# Case Study: A Three-Helix Minibinder and a DUF952 Domain

The target is a DUF952 domain-containing protein from Rhodobacterales.

Target sequence: MEIYKILRADEWSALRSQKETSGAPIDVSDGFIHFSTAAQARETAAKHFAGADGLYLAALDSDALGDALKWEVSRGDALFPHLYGPLRLSDILWCQPLPLGADGTHTFPIGFS

Starting binder sequence: SEGERRARVEAAKRKLEPVLKRHAEKQFKAARERGIPLEELKRAFLALGRSIGEVNLLDDPGAQEEIVELAERVFDEAARREQ

Predicted starting complex, target first:
């Protein structure tokens, strides 16, 4: 299934240049890279990226990540996809801008669940 | 070699065509529900195809263009089914 990572512009630029990343500072601190389902990505944008410009939405195939991807209980009783290893540029299916809309919320791609 | 490059590009197309088809289905569903004009939908879908090509076929602009062409064919086929 598709899973998602919201990246700041400098994080996306660095990933393209370096071909891999250990993630955002929180991912490094926690020891795994946080991903989201489609519904979780909208919630993450609202809670942790409110009002932020310069964001990108990266999509990955969770099945292609192998055993390093674990679905673990986190905030609430929901399972979140966590990657125990680097995120590689070659793991990304697509990456598009996630612009801030006129109402102050981010505009997700057409057809995003 | 050129043979290896061609094989890699064709393998990428085989892998990515189902991804593009699933996205086209979701986009057309959203378009029906929200009344999105076909030309706006096509621009968004080709932008997605460009992003897929850029990420999956780094440093090969010709191959990236082939992915955008695949995206256009997938979109046009889906548009015909919606008529």

Every structure and every binding outcome described here is computed; none has been measured.

Round 1. Two mutations are made together in the starting design: K26L on helix 1 and I52Y on helix 2. Binding by the K26L/I52Y variant is predicted to trail that of the best design so far by a wide margin, so the starting design is retained. Before the change, the binder's K26 lies against the target's G111, and its I52 rests on the target's W94. Afterwards, the model cannot settle on a position for either new side chain. The larger, polar-tipped tyrosine may fit poorly where isoleucine sat, but the paired changes leave the share of each unknown.

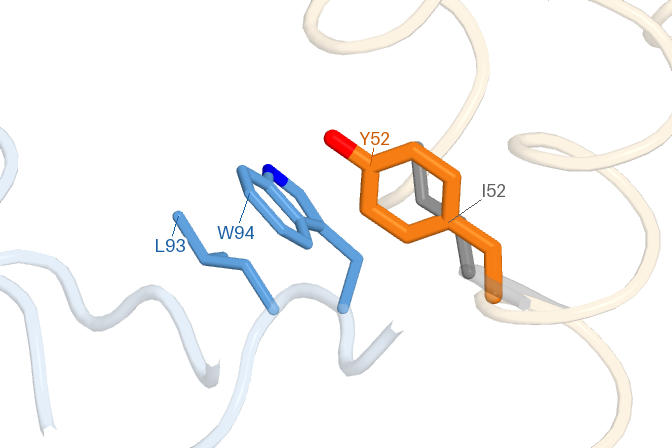
Close-up of I52Y near target residues L93 and W94, with the old side chain in gray, the new one in orange and the target in blue. Only one of the repeated predictions is pictured each time, with dashes for its possible hydrogen bonds; a bond that most other predictions lack is treated as absent in the text.

Round 2. A30I on helix 1 is combined with A44E on helix 2. It is the A30I/A44E variant whose binding to the target is assessed here, and that binding is predicted to be far weaker than that of the best design so far, which stays unchanged. The two alanines make only slight contact with the target, A30 near I110 and G111, A44 near Q96 and I110. Both replacements press against I110, so contact increases while predicted binding falls. One plausible reason is that glutamate brings a charge to a greasy isoleucine, though the bulkier I30 could be equally to blame.

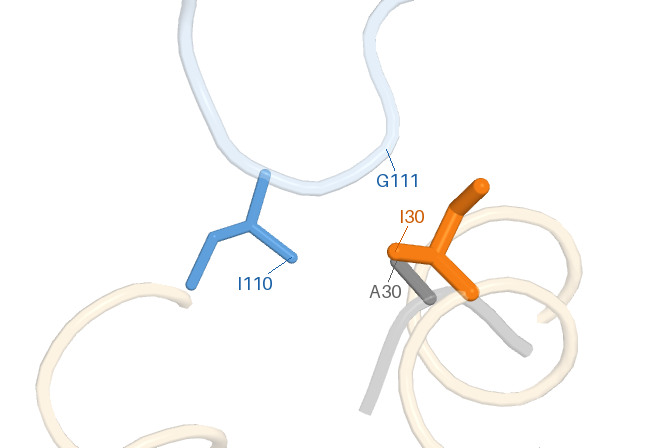
Close-up of A30I near target residues I110 and G111.

Round 3. A single mutation, L48K, changes the middle of helix 2. Tagged L48K, the binder is now predicted to bind the target much less readily, and the mutation is not carried forward. L48 lies against both W94 and Q96 of the target. K48 keeps to Q96, adding a hydrogen bond there, but loses its contact with W94; the binder's H23 also loses its hydrogen bond to W94. The likely reason is that a charged lysine is a poor substitute for a greasy side chain beside an aromatic residue, and one new polar contact does not make up for it.

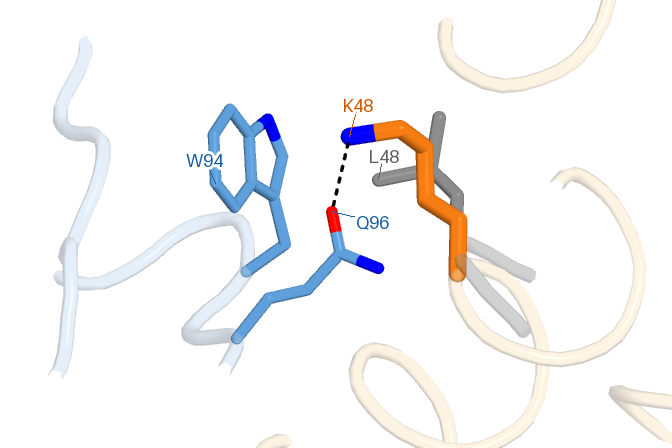
Close-up of L48K near target residues W94 and Q96.

Round 4. H23V on helix 1 is paired with L48R on helix 2. Following H23V and L48R, this binder is expected to bind the target less tightly than the best design so far, which remains the starting design. H23 hydrogen-bonds to the target's E2 and W94 and lies against W94; V23 has no lasting contact. R48 still covers W94 and Q96 and hydrogen-bonds to Q96. Elsewhere, K26 gains a salt bridge with E2 but leaves G111, N56 loses its hydrogen bond to the backbone of L93, and L58 loses L89. Valine cannot replace histidine's side-chain hydrogen bonds, which may explain part of the decline.

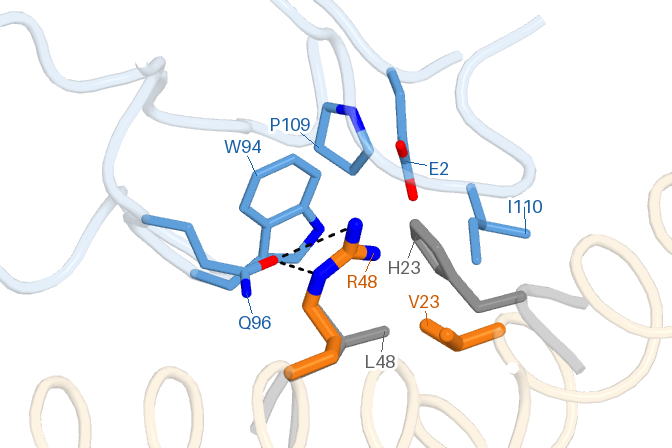
Close-up of L48R and H23V near target residues E2, W94, Q96, P109 and I110.

Round 5. Two helix 2 positions that both face W94 change together: L48Y and I52V. Against the best design so far, the L48Y/I52V variant loses heavily on predicted affinity and is set aside. Y48 and V52 both still touch W94, but Y48 gives up Q96. The binder's A44 now meets I110, while H23 loses its hydrogen bonds to E2 and W94 along with its packing against W94. The bulkier tyrosine may disturb the neighboring histidine, but with two mutations present that remains a guess.

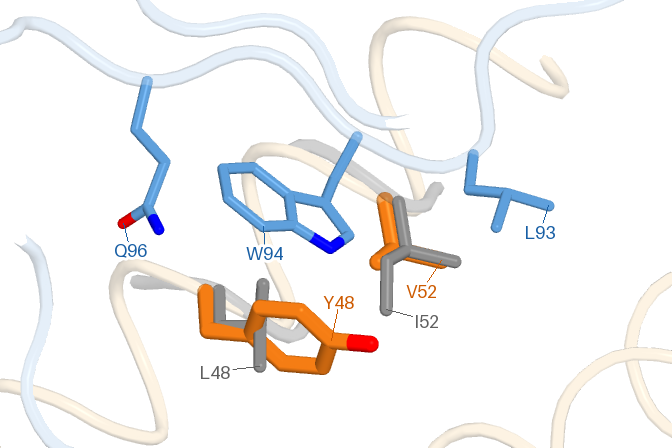
Close-up of L48Y and I52V near target residues L93, W94 and Q96.

Round 6. K26R exchanges one positively charged side chain for another on helix 1. The K26R variant: no gain, no loss in predicted binding, and the lysine is kept. K26 lies against the target's G111. R26 does the same and adds a salt bridge with the target's E2. The positive charge is the same before and after, which fits an unchanged result; the contacts do not explain why the extra salt bridge brings no predicted benefit.

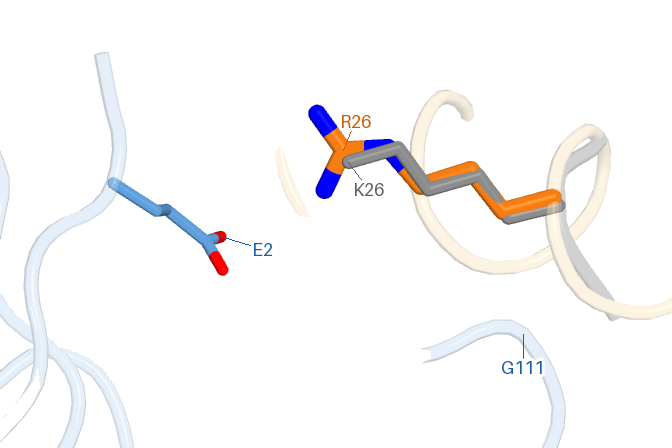
Close-up of K26R near target residues E2 and G111.

Round 7. Q27M, also on helix 1, replaces a polar side chain with a greasy one of similar length. Binding by the Q27M variant is predicted to surpass that of the best design so far, and M27 is carried forward. The residue lies against the target's I110 both before and after, so the gain does not come from reaching a new partner. A probable reason is that methionine, being nonpolar, suits isoleucine better than glutamine's polar amide does.

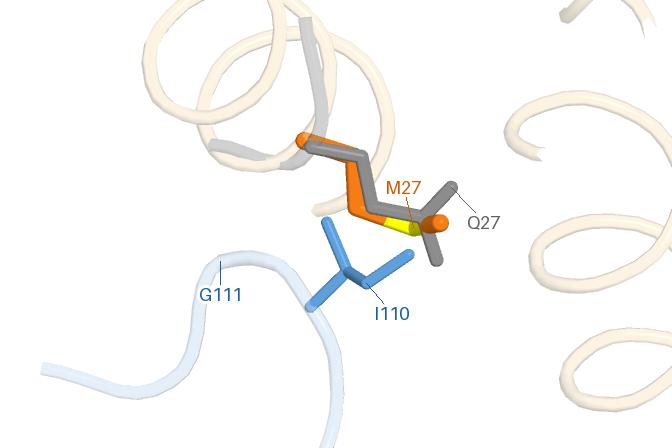
Close-up of Q27M near target residues I110 and G111.

Round 8. A47D and S51A are introduced together on helix 2, in the design that now carries M27. It is the A47D/S51A variant whose binding is assessed here, and that binding is predicted to be stronger than that of the best design so far; both mutations are kept. Position 47 makes only slight contact with the target's Q96, as alanine or as aspartate. S51 hydrogen-bonds to the backbone of C95, whereas A51 merely brushes W94, C95 and Q96. The contacts do not explain the improvement, since a hydrogen bond disappears, and neither mutation can be credited alone.

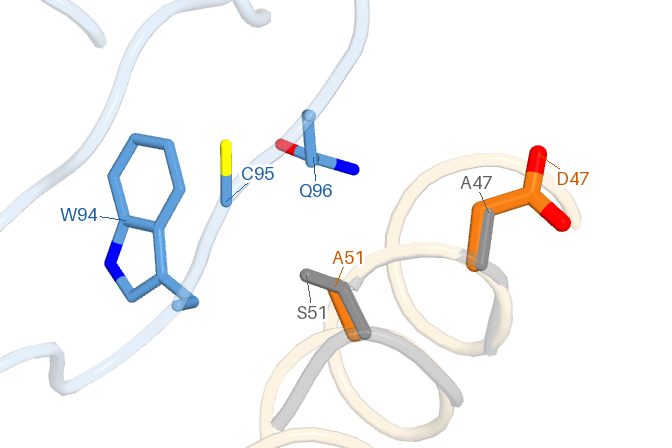
Close-up of S51A and A47D near target residues W94, C95 and Q96.

Round 9. R81A removes a long, charged side chain from helix 3. Tagged R81A, the binder is predicted to bind the target as before, and R81 is retained. Neither the arginine nor the alanine has a lasting contact with the target. A position this far from the interface would be expected to have little direct influence on binding, and the computed result agrees.

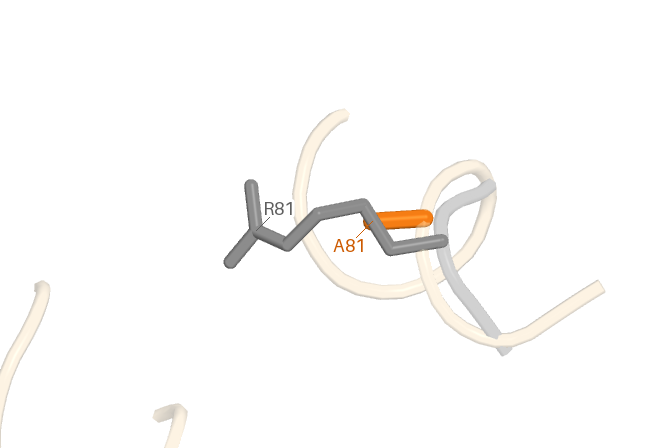
Close-up of R81A, with no target residue close enough to be drawn.

Round 10. L16H on helix 1 is joined by A51T on helix 2, where alanine now stands. Following L16H and A51T, this binder is expected to bind the target far less tightly, and neither mutation is kept. L16 has no lasting contact with the target, and H16 only grazes L93. T51 presses on C95 and Q96 more firmly than A51 does, while L58 loses its contact with L89. Threonine's extra bulk may be unwelcome at position 51, but L16H could also account for the loss.

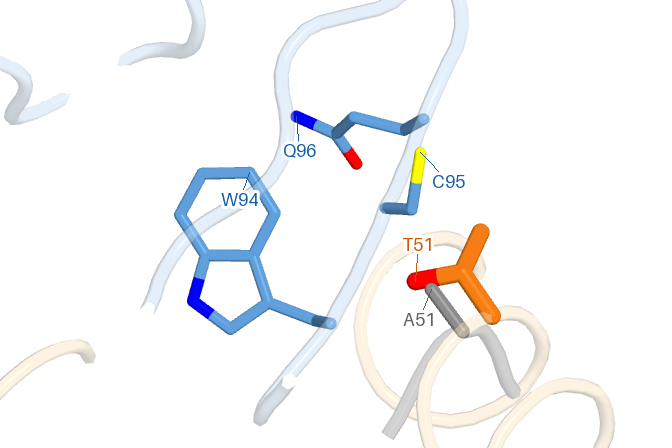
Close-up of A51T near target residues W94, C95 and Q96.

Round 11. A51W and N56I both alter helix 2. Against the best design so far, the A51W/N56I variant loses on predicted affinity, again by a large amount, and is dropped. W51 rests on the target's Q96 and P97. N56, whose side chain hydrogen-bonds to the backbone of L93, becomes an isoleucine that only skims I92. Isoleucine's side chain cannot form that hydrogen bond, a likely cost, while tryptophan is far larger than alanine; the round does not separate the two effects.

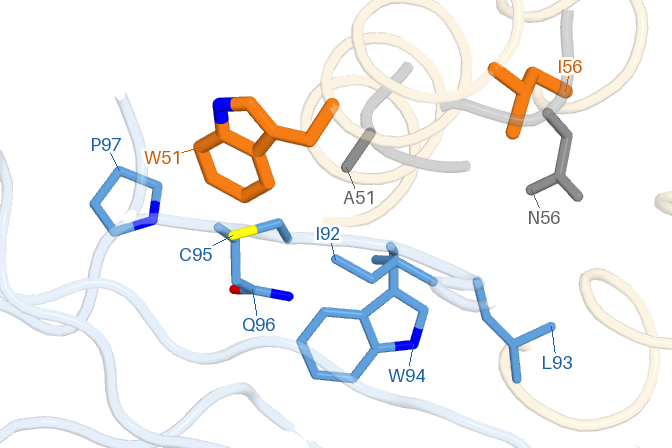
Close-up of A51W and N56I near target residues I92, L93, W94, C95, Q96 and P97.

Round 12. A51I tests position 51 by itself. The A51I variant is a drop: it is predicted to bind the target much worse, and A51 stays. The alanine lightly touches W94, C95 and Q96, whereas the model finds no settled position for I51. As this is the only mutation, the loss belongs to it. The simplest inference is that there is little room here for a side chain larger than alanine.

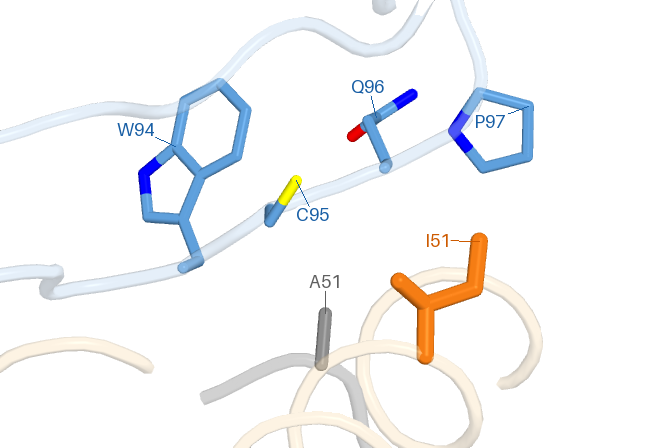
Close-up of A51I near target residues W94, C95, Q96 and P97.

Round 13. L48I swaps leucine for its isomer on helix 2. Binding by the L48I variant is predicted to fall far short of that of the best design so far, so L48 remains. In the current design, L48 lies against W94; I48 only grazes W94 and Q96. H23 also loses its hydrogen bond to E2, and L58 loses L89. The two side chains are equally greasy and equal in size, so the difference probably lies in their shape, with isoleucine branching closer to the backbone.

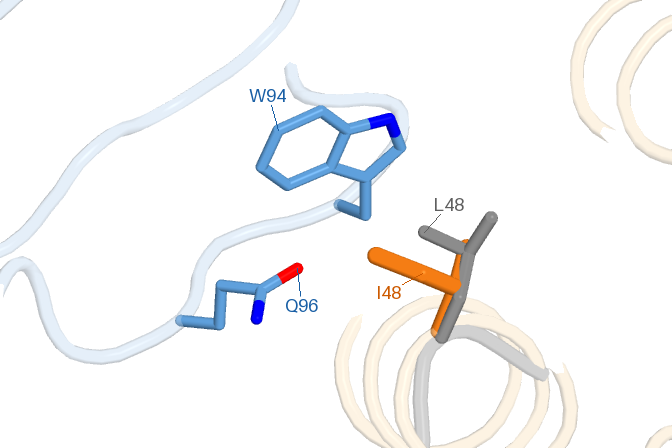
Close-up of L48I near target residues W94 and Q96.

Round 14. H23D on helix 1 accompanies L48M on helix 2. It is the H23D/L48M variant whose binding is assessed here, and that binding is predicted to be much weaker than that of the best design so far, which is unchanged. H23 hydrogen-bonds to E2 and lies against W94, while L48 also lies against W94. Neither D23 nor M48 receives a reliable position in the model. Aspartate would put a negative charge near the negatively charged E2, a likely source of repulsion, though the effect of L48M cannot be separated from it.

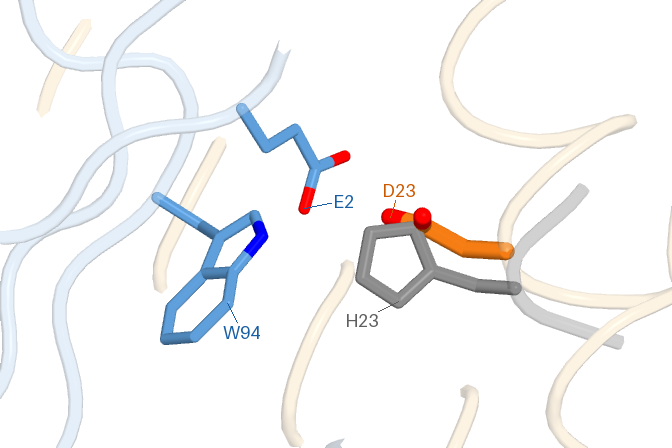
Close-up of H23D near target residues E2 and W94.

Round 15. R34Q removes a positive charge near the end of helix 1. Tagged R34Q, the binder is predicted to bind the target about as readily as before, and R34 is kept. The arginine only brushes the target's I110, and the glutamine has no lasting contact at all. So slight a contact probably contributes little, which would explain why losing it goes almost unnoticed.

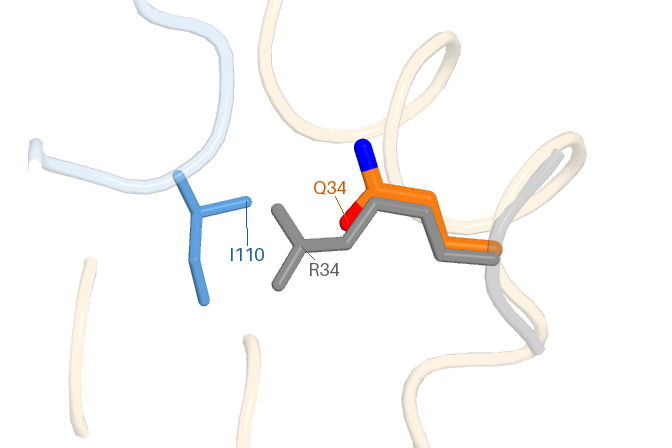
Close-up of R34Q near target residue I110.

Round 16. R22H on helix 1 is combined with I52M on helix 2. Following R22H and I52M, this binder is expected to bind the target more tightly than the best design so far, and both mutations are adopted. Position 22 has no lasting contact with the target before or after. Position 52 lies against W94 in both cases, with M52 replacing I52. H23 now also packs against E2, while L58 loses L89. Methionine's long, flexible, nonpolar side chain may suit W94, but the pairing leaves the credit unassigned.

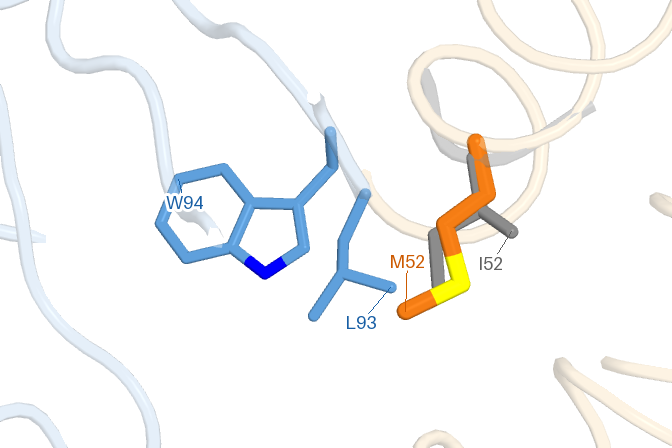
Close-up of I52M near target residues L93 and W94.

The best design overall is therefore the one from round 16, which carries R22H, Q27M, A47D, S51A and I52M. It is predicted to bind far better than the starting design, and the model is confident of its interface.

Final binder sequence: SEGERRARVEAAKRKLEPVLKHHAEKMFKAARERGIPLEELKRAFLDLGRAMGEVNLLDDPGAQEEIVELAERVFDEAARREQ

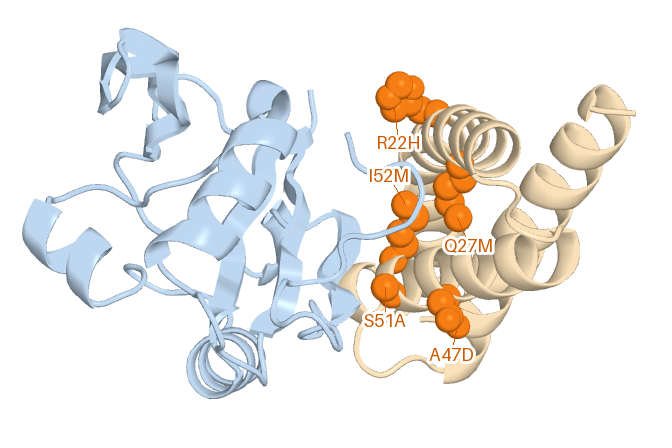
The whole final complex, with the target in pale blue, the binder in pale orange and the side chains that differ from the start shown as orange spheres.

What this target appears to want is a mostly greasy helical face with a few well-placed polar groups. Around the target's W94, the predictions favor leucine at position 48: lysine and isoleucine each fail there alone, and arginine, tyrosine and methionine fail in company. Position 52 also meets W94 and seems to want a nonpolar side chain, with methionine in the best design, though it was never tested alone. H23 serves E2 and W94 together, and both variants that replace it are predicted to do worse, each alongside a change at L48. Near I110, methionine at position 27 is the clearest single gain, while I36 and L41 supply further greasy contact but were never varied. Position 51 is best kept small: isoleucine fails alone, and threonine and tryptophan fail in combination. N56, with its hydrogen bond to the backbone of L93, looks worth keeping, as does the untested V55 against W12 and I92. The predictions advise against charge facing W94 and added bulk at position 51, and suggest that positions 34 and 81 matter little.